# Minibinder replacements against bacterial L-rhamnose mutarotase

The target is a bacterial L-rhamnose mutarotase.

Target sequence: MIRKAFRMSVHAGMHTEYERRHNPIWQELADALTAHGVRNYSIFLDPADGSLFGYAEIEDETRWAAIAQTDVCKRWWKHMREVMPARPDDSPMSVNLREVFHLD

Starting binder sequence: GLERFAKREARKAVGLSPEEQIKALARISQRVAEMLERAGDLSEAEQLAVQQRASRIFMAEYQRLERERRRRNQ

Modelled complex:
Amino acid sequence: MIRKAFRMSVHAGMHTEYERRHNPIWQELADALTAHGVRNYSIFLDPADGSLFGYAEIEDETRWAAIAQTDVCKRWWKHMREVMPARPDDSPMSVNLREVFHLD
Amino acid sequence: GLERFAKREARKAVGLSPEEQIKALARISQRVAEMLERAGDLSEAEQLAVQQRASRIFMAEYQRLERERRRRNQ
């Protein structure tokens, strides 16, 4: 099991809409994540500046990366870029975070 | 530059639907992303900070103008 953490952002004024769109996410997206070995996926919002902190546990890097090639993920990105910064391919702008502590 | 553009978009969104606000902010974000990609001199973390600043400028100006509009309508 690999632990992934990353930082993204949601636009000022769009915090509630971001949360609304994730509660719930599309069932098809949830199924794709589960099928690709993703568990314990949480996203935390710092309301002071709109920073988002994602955490997920994955079975392996290859299956995690393969999610980006799915049709549902591409549709989800196009949907979410309305409320958050996105790259030219619609994926959310994000920075990988380094794990500095873990306790089982 | 960015500040003037964001404020102009905020002015256009005043009195319009929440959906139009989202579209206005999305247009700002897309334009900023295109400018930063073309320039190519900032890390993704730095680009994200610029995006955060742009959306804050938009929202602050939008909220100020909405308060003024509502006051006039009372």

All structures and outcomes here are computed from a structural model, so they are plausible predictions that no measurement has verified.

## Tyrosine in place of Leu25, proline in place of Glu37

With tyrosine in place of Leu25 and proline in place of Glu37, both in binder helix 2, the candidate comes out far behind the starting design in the prediction. Leu25 rests against the target's His11 and Met14. Tyrosine keeps those contacts and adds a hydrogen bond to the backbone of target Gly13, while proline loses the glutamate's faint touch on target Pro88. Proline lacks the backbone hydrogen that a helix relies on, making it the likelier culprit, though neither replacement is tested alone. The starting design remains the reference, the best design so far.

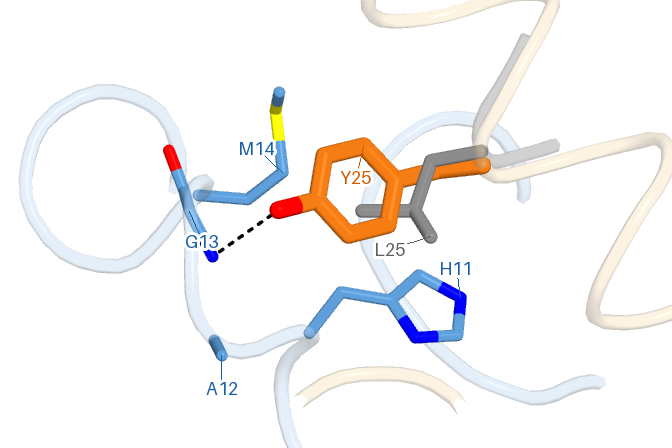
Tyrosine in place of binder Leu25, with the old side chain gray, the new one orange and target His11, Ala12, Gly13 and Met14 blue. Throughout, dashed lines are the polar contacts of just the one model drawn; the text follows the consensus of the predictions, so the two can differ.

## Phenylalanine in place of Ala54

Phenylalanine in place of Ala54, in binder helix 3, puts the candidate far behind in the prediction. The alanine has no lasting target contact, and the ring only grazes target Ala12. The binder shifts, gaining contacts with target Met93 and Ser94 but pulling its Leu25 off target His11 and Met14. A bulky side chain here seems incompatible with the original placement.

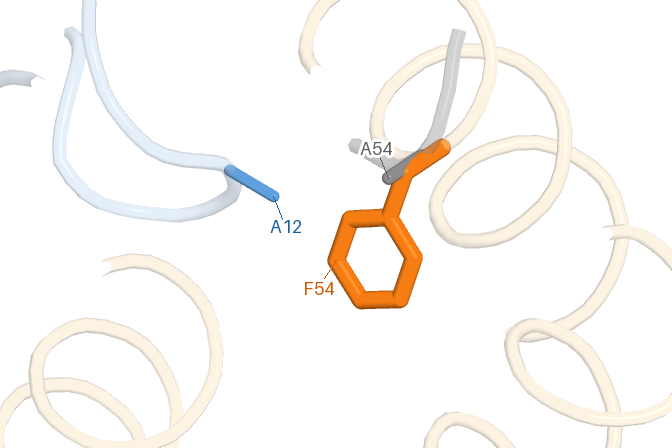
Phenylalanine in place of binder Ala54 near target Ala12, with the old binder laid onto the new pose.

## Glutamate in place of Gln51, tyrosine in place of Gln52

A binder with glutamate in place of Gln51 and tyrosine in place of Gln52 falls far behind in the prediction. In the reference's helix 3, Gln51 lies against target Pro85, and Gln52 hydrogen-bonds to target Ser9 and the backbone of target Asp49. The candidate has no reliably predicted placement. Either a charge beside the proline ring or the loss of those hydrogen bonds could be responsible.

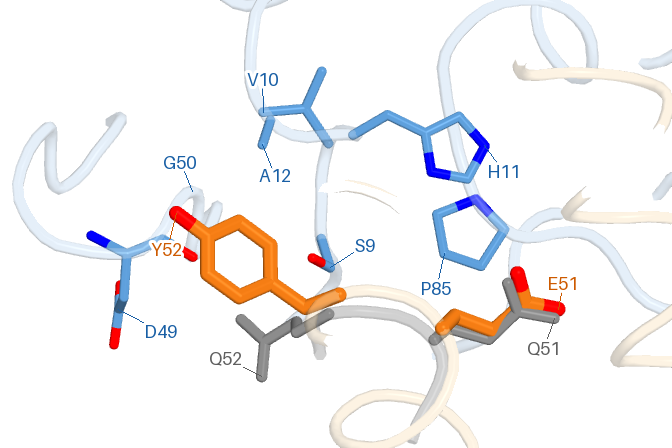
Glutamate in place of binder Gln51 and tyrosine in place of Gln52, with target Ser9, Asp49 and Pro85.

## Isoleucine in place of Leu25, lysine in place of Ser55

Isoleucine in place of Leu25 and lysine in place of Ser55 leave the binder far behind in the prediction. Both original residues touch target His11, and the serine also hydrogen-bonds to the backbone of target Ala12. The new complex is too uncertain for its contacts to be read. Lysine may be too long for the serine's close fit, and isoleucine's branching near the backbone may also matter.

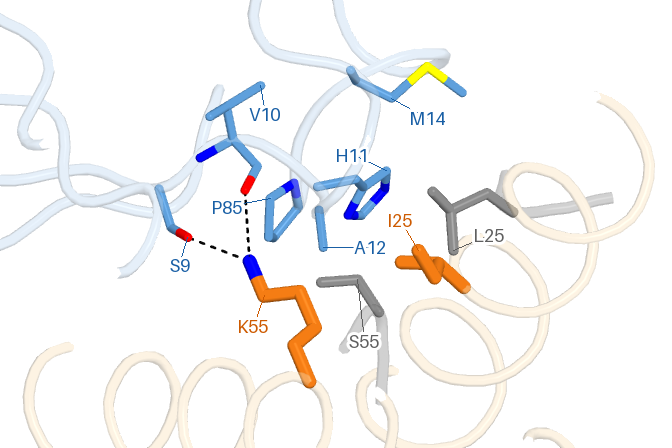
Isoleucine in place of binder Leu25 and lysine in place of Ser55, with target His11, Ala12 and Met14.

## Arginine in place of Ile22 and of Glu34

This candidate carries arginine in place of both Ile22 and Glu34 in helix 2, and comes out ahead in the prediction. Binder Arg22 keeps the isoleucine's contacts with target Met14 and Glu17, gives up target Glu82, and sits near the like charge of target Arg21. Binder Arg34 reaches target Pro88, whereas the glutamate had no stable partner. Binder Glu37 also settles against that proline, while binder Glu44 stops packing against target Arg87.

Arginine's long hydrocarbon stem can pack much like a nonpolar side chain, which may help at both sites, but the credit cannot be divided. Both replacements enter the reference.

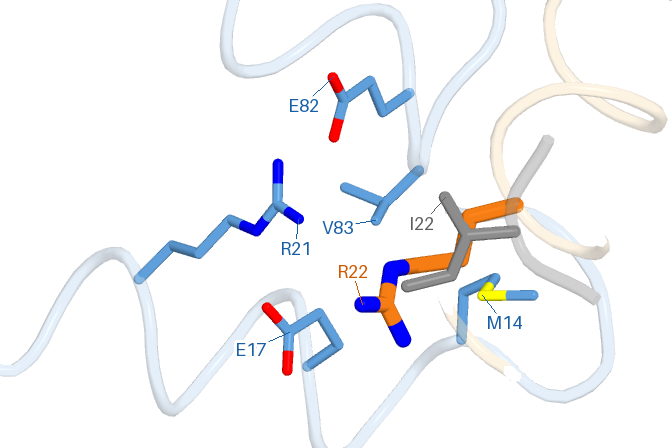
Arginine in place of binder Ile22, with target Met14, Glu17, Arg21 and Glu82.

## Proline in place of Leu48

The prediction puts proline in place of binder Leu48 far behind the new reference. The leucine nestles among the target's Met8, Ser9, Pro85 and Met93, a largely nonpolar patch. With proline, no dependable arrangement of the complex emerges. The replacement probably both empties the patch and distorts helix 3.

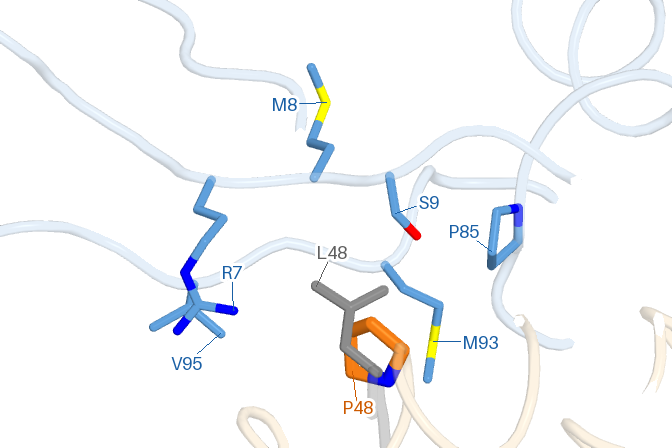
Proline in place of binder Leu48, with target Met8, Ser9, Pro85 and Met93.

## Tyrosine in place of Gln30, glutamine in place of Leu48

With tyrosine in place of Gln30 and glutamine in place of Leu48, the binder comes out far behind in the prediction. Its position 30 trades a hydrogen bond to the backbone of target Arg87 for packing against target Arg81. Binder Gln48 hydrogen-bonds to target Arg7 and the backbone of target Met93, but leaves the target's Met8, Ser9 and Pro85. Polar bonds may be poor compensation for that packing, though the tyrosine could share the blame.

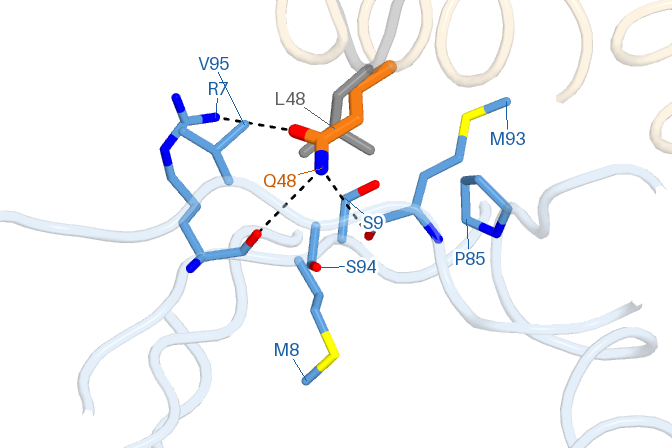
Glutamine in place of binder Leu48, with target Arg7, Met8, Pro85 and Met93.

## Methionine in place of Leu25 and of Leu48

Methionine in place of both Leu25 and Leu48 leaves the binder about level in the prediction. Its Met25 still meets target His11 and Met14, and its Met48 keeps the leucine's partners except target Pro85. Elsewhere, binder Glu44 gains packing against target Arg87 and Met93, while binder Arg34 loses target Pro88. Both sites appear to tolerate a flexible nonpolar side chain of similar size. The reference keeps its leucines.

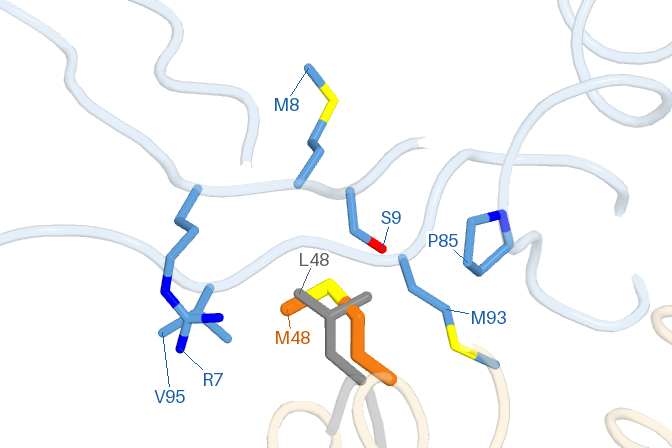
Methionine in place of binder Leu48, with target Met8, Ser9, Pro85 and Met93.

## Tyrosine in place of Glu44, isoleucine in place of Gln52

Tyrosine in place of Glu44, together with isoleucine in place of Gln52, sends the binder far behind in the prediction. The tyrosine lies across target Met93, Ser94 and Val95, at the cost of the glutamate's salt bridge to target Arg87. Isoleucine loses the glutamine's contact with target Ser9, and binder Ser55 loses its hydrogen bond to target Ala12. The added aromatic packing apparently cannot offset these losses.

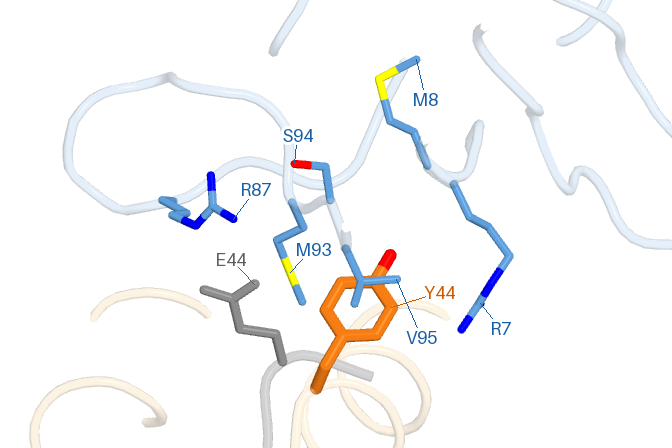
Tyrosine in place of binder Glu44, with target Arg87, Met93, Ser94 and Val95.

## Proline in place of Glu19, tyrosine in place of Phe58

The candidate with proline in place of Glu19 and tyrosine in place of Phe58 moves ahead in the prediction. Neither binder position holds a target contact before or after, so direct contacts do not explain the result. Elsewhere, binder Ala26 now meets target Arg81, and binder Ala33 meets target Pro88. Proline is often well tolerated at the start of a helix and might steady helix 2, but its effect is not separated from the tyrosine's. Both are carried forward.

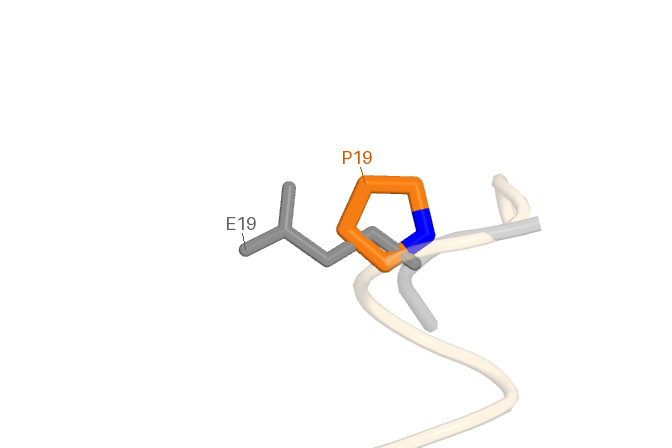
Proline in place of binder Glu19, with no target residue near enough to show.

## Phenylalanine in place of Ala54, with Tyr58 present

On this updated reference, phenylalanine in place of binder Ala54 comes out far behind in the prediction. Like the alanine, the ring finds no steady partner on the target. The binder shifts, bringing its Leu25 against target Ala12 and Gly13 and taking its Arg22 off target Met14 and Glu17. A similar result in two backgrounds suggests that this position needs to stay small.

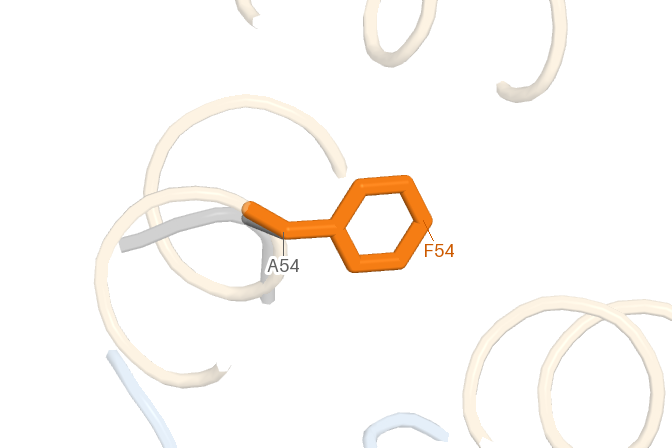
Phenylalanine in place of binder Ala54, with the old binder laid onto the new pose and no target residue close enough to draw.

## Arginine in place of Lys23, leucine in place of Ala26

Arginine in place of Lys23 and leucine in place of Ala26 put the binder behind in the prediction. Arginine loses the lysine's light touch on target Glu82, while leucine meets target Arg81 and Glu82 as the alanine does. Binder Arg22 leaves target Glu17 for a salt bridge with target Glu82, but the binder's Gln30 and Ala33 lose their holds on target Arg87 and Pro88. The larger leucine may prop helix 2 away from that loop.

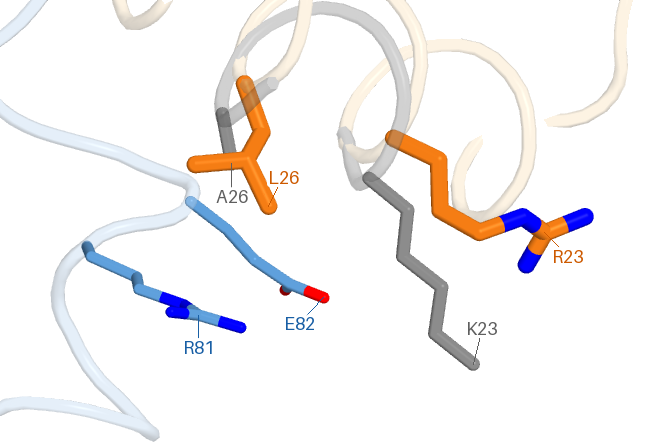
Arginine in place of binder Lys23 and leucine in place of Ala26, with target Arg81 and Glu82.

## Glutamate in place of Arg38

Glutamate in place of binder Arg38 comes out roughly even with the reference in the prediction. Neither side chain at this helix 2 position engages the target, which is probably why reversing the charge matters so little. The replacement is not kept.

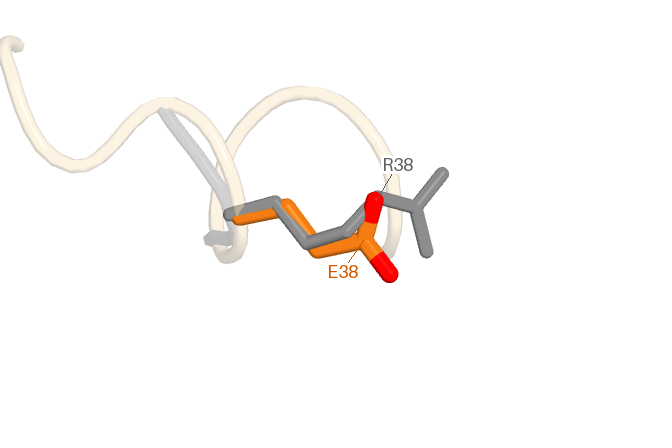
Glutamate in place of binder Arg38, with no target residue near enough to show.

## Isoleucine in place of Gln21 and of Glu37

With isoleucine in place of both Gln21 and Glu37, the binder drops behind in the prediction. Its position 21 still only brushes target Met14, and its position 37 still rests on target Pro88. Between them, the binder's Ala26, Gln30 and Ala33 lose contacts with target Arg81, Arg87 and Pro88, respectively. Isoleucine is less suited to helices than either original residue and may alter how helix 2 sits.

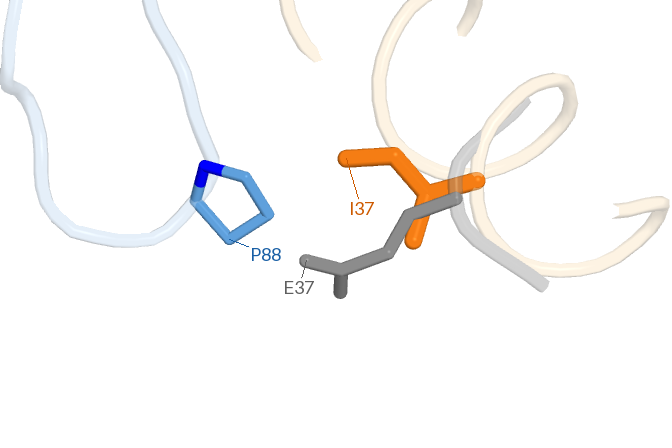
Isoleucine in place of binder Glu37, with target Pro88.

## Isoleucine in place of Arg22, glutamate in place of Arg34

Isoleucine in place of Arg22 and glutamate in place of Arg34 restore the binder's starting residues at these sites, and the candidate comes out behind in the prediction. Isoleucine regains target Glu82 and removes the like-charge pairing with target Arg21. However, glutamate loses target Pro88, and the binder's Ala26, Gln30 and Ala33 again lose contacts. This supports keeping the arginine pair, without showing which member matters more.

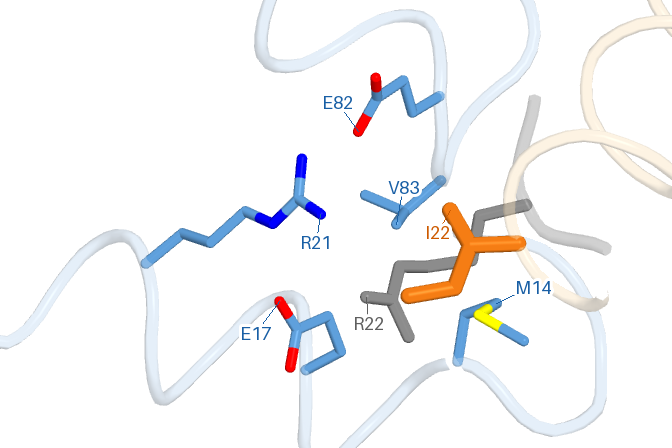
Isoleucine in place of binder Arg22, with target Met14, Glu17, Arg21 and Glu82.

## Phenylalanine in place of Gln21

Phenylalanine in place of binder Gln21 comes out ahead in the prediction. Where the glutamine only skims target Met14, the ring packs against it. Aromatic rings pair well with methionine's sulfur-containing side chain, and with no other contact changing, this is the likely source of the gain. The candidate becomes the reference.

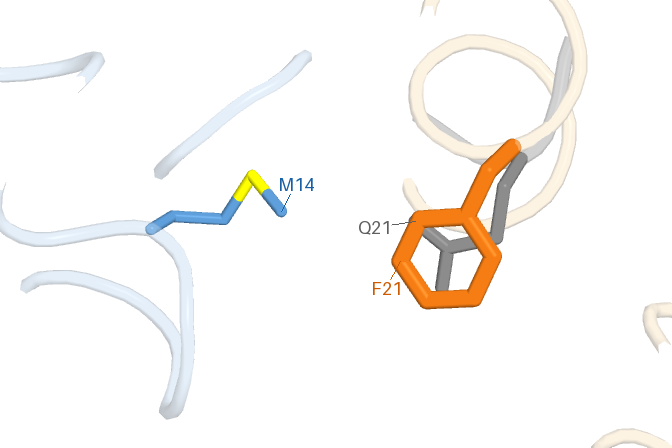
Phenylalanine in place of binder Gln21, with target Met14.

## Tyrosine in place of Gln30, threonine in place of Ser55

A binder with tyrosine in place of Gln30 and threonine in place of Ser55 lands behind in the prediction. Tyrosine reaches target Pro88 but gives up the glutamine's contact with target Arg81 and its hydrogen bond to the backbone of target Arg87. Threonine stays against target His11, without the serine's hydrogen bonds to that residue and to target Ala12. Lost hydrogen bonding at either site could account for the setback, and neither replacement is kept.

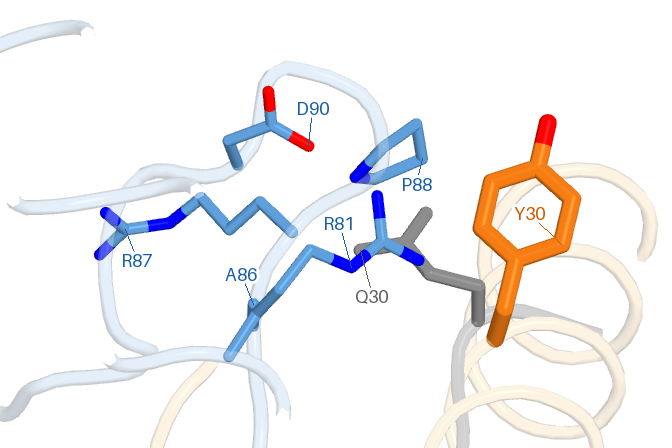
Tyrosine in place of binder Gln30, with target Arg81, Arg87 and Pro88.

## The binder with Pro19, Phe21, Arg22, Arg34 and Tyr58

The best design overall combines these five replacements. It comes out far ahead of the starting design in the prediction, and its interface is modelled with confidence.

Final binder sequence: GLERFAKREARKAVGLSPPEFRKALARISQRVARMLERAGDLSEAEQLAVQQRASRIYMAEYQRLERERRRRNQ

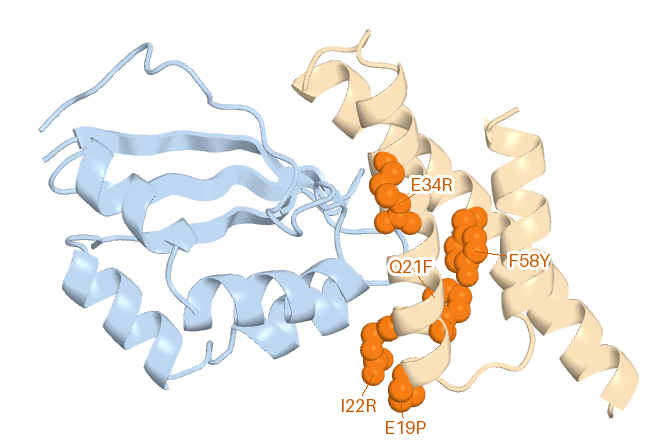
The whole final complex, with the target pale blue, the binder pale orange and side chains that differ from the start as orange spheres.

## What this target wants from a binder

On binder helix 2, the predictions favor nonpolar cover for target Met14: an aromatic ring at 21, arginine's long stem at 22, and leucine or methionine at 25. Further along, they favor small residues at 26 and 33 against the target's Arg81 and Pro88, and glutamine at 30 to bond to the backbone of target Arg87. Arginine at 34 is favored as a pair with arginine at 22, and proline at 19 as a pair with tyrosine at 58.

On binder helix 3, they favor leucine or methionine at 48 for the patch around target Met8 and Met93. Beside it, they favor glutamine at 51 against target Pro85, glutamine at 52 bonding to target Ser9, and a small serine at 55 bonding to target His11 and Ala12.

The clearest things to avoid in the binder are proline at 48 and phenylalanine at 54, each tested alone. Paired replacements also argue, less directly, against proline at 37, a polar residue at 48, bulkier side chains at 26, 30 or 55, and giving up the glutamate at 44 or the glutamines at 51 and 52.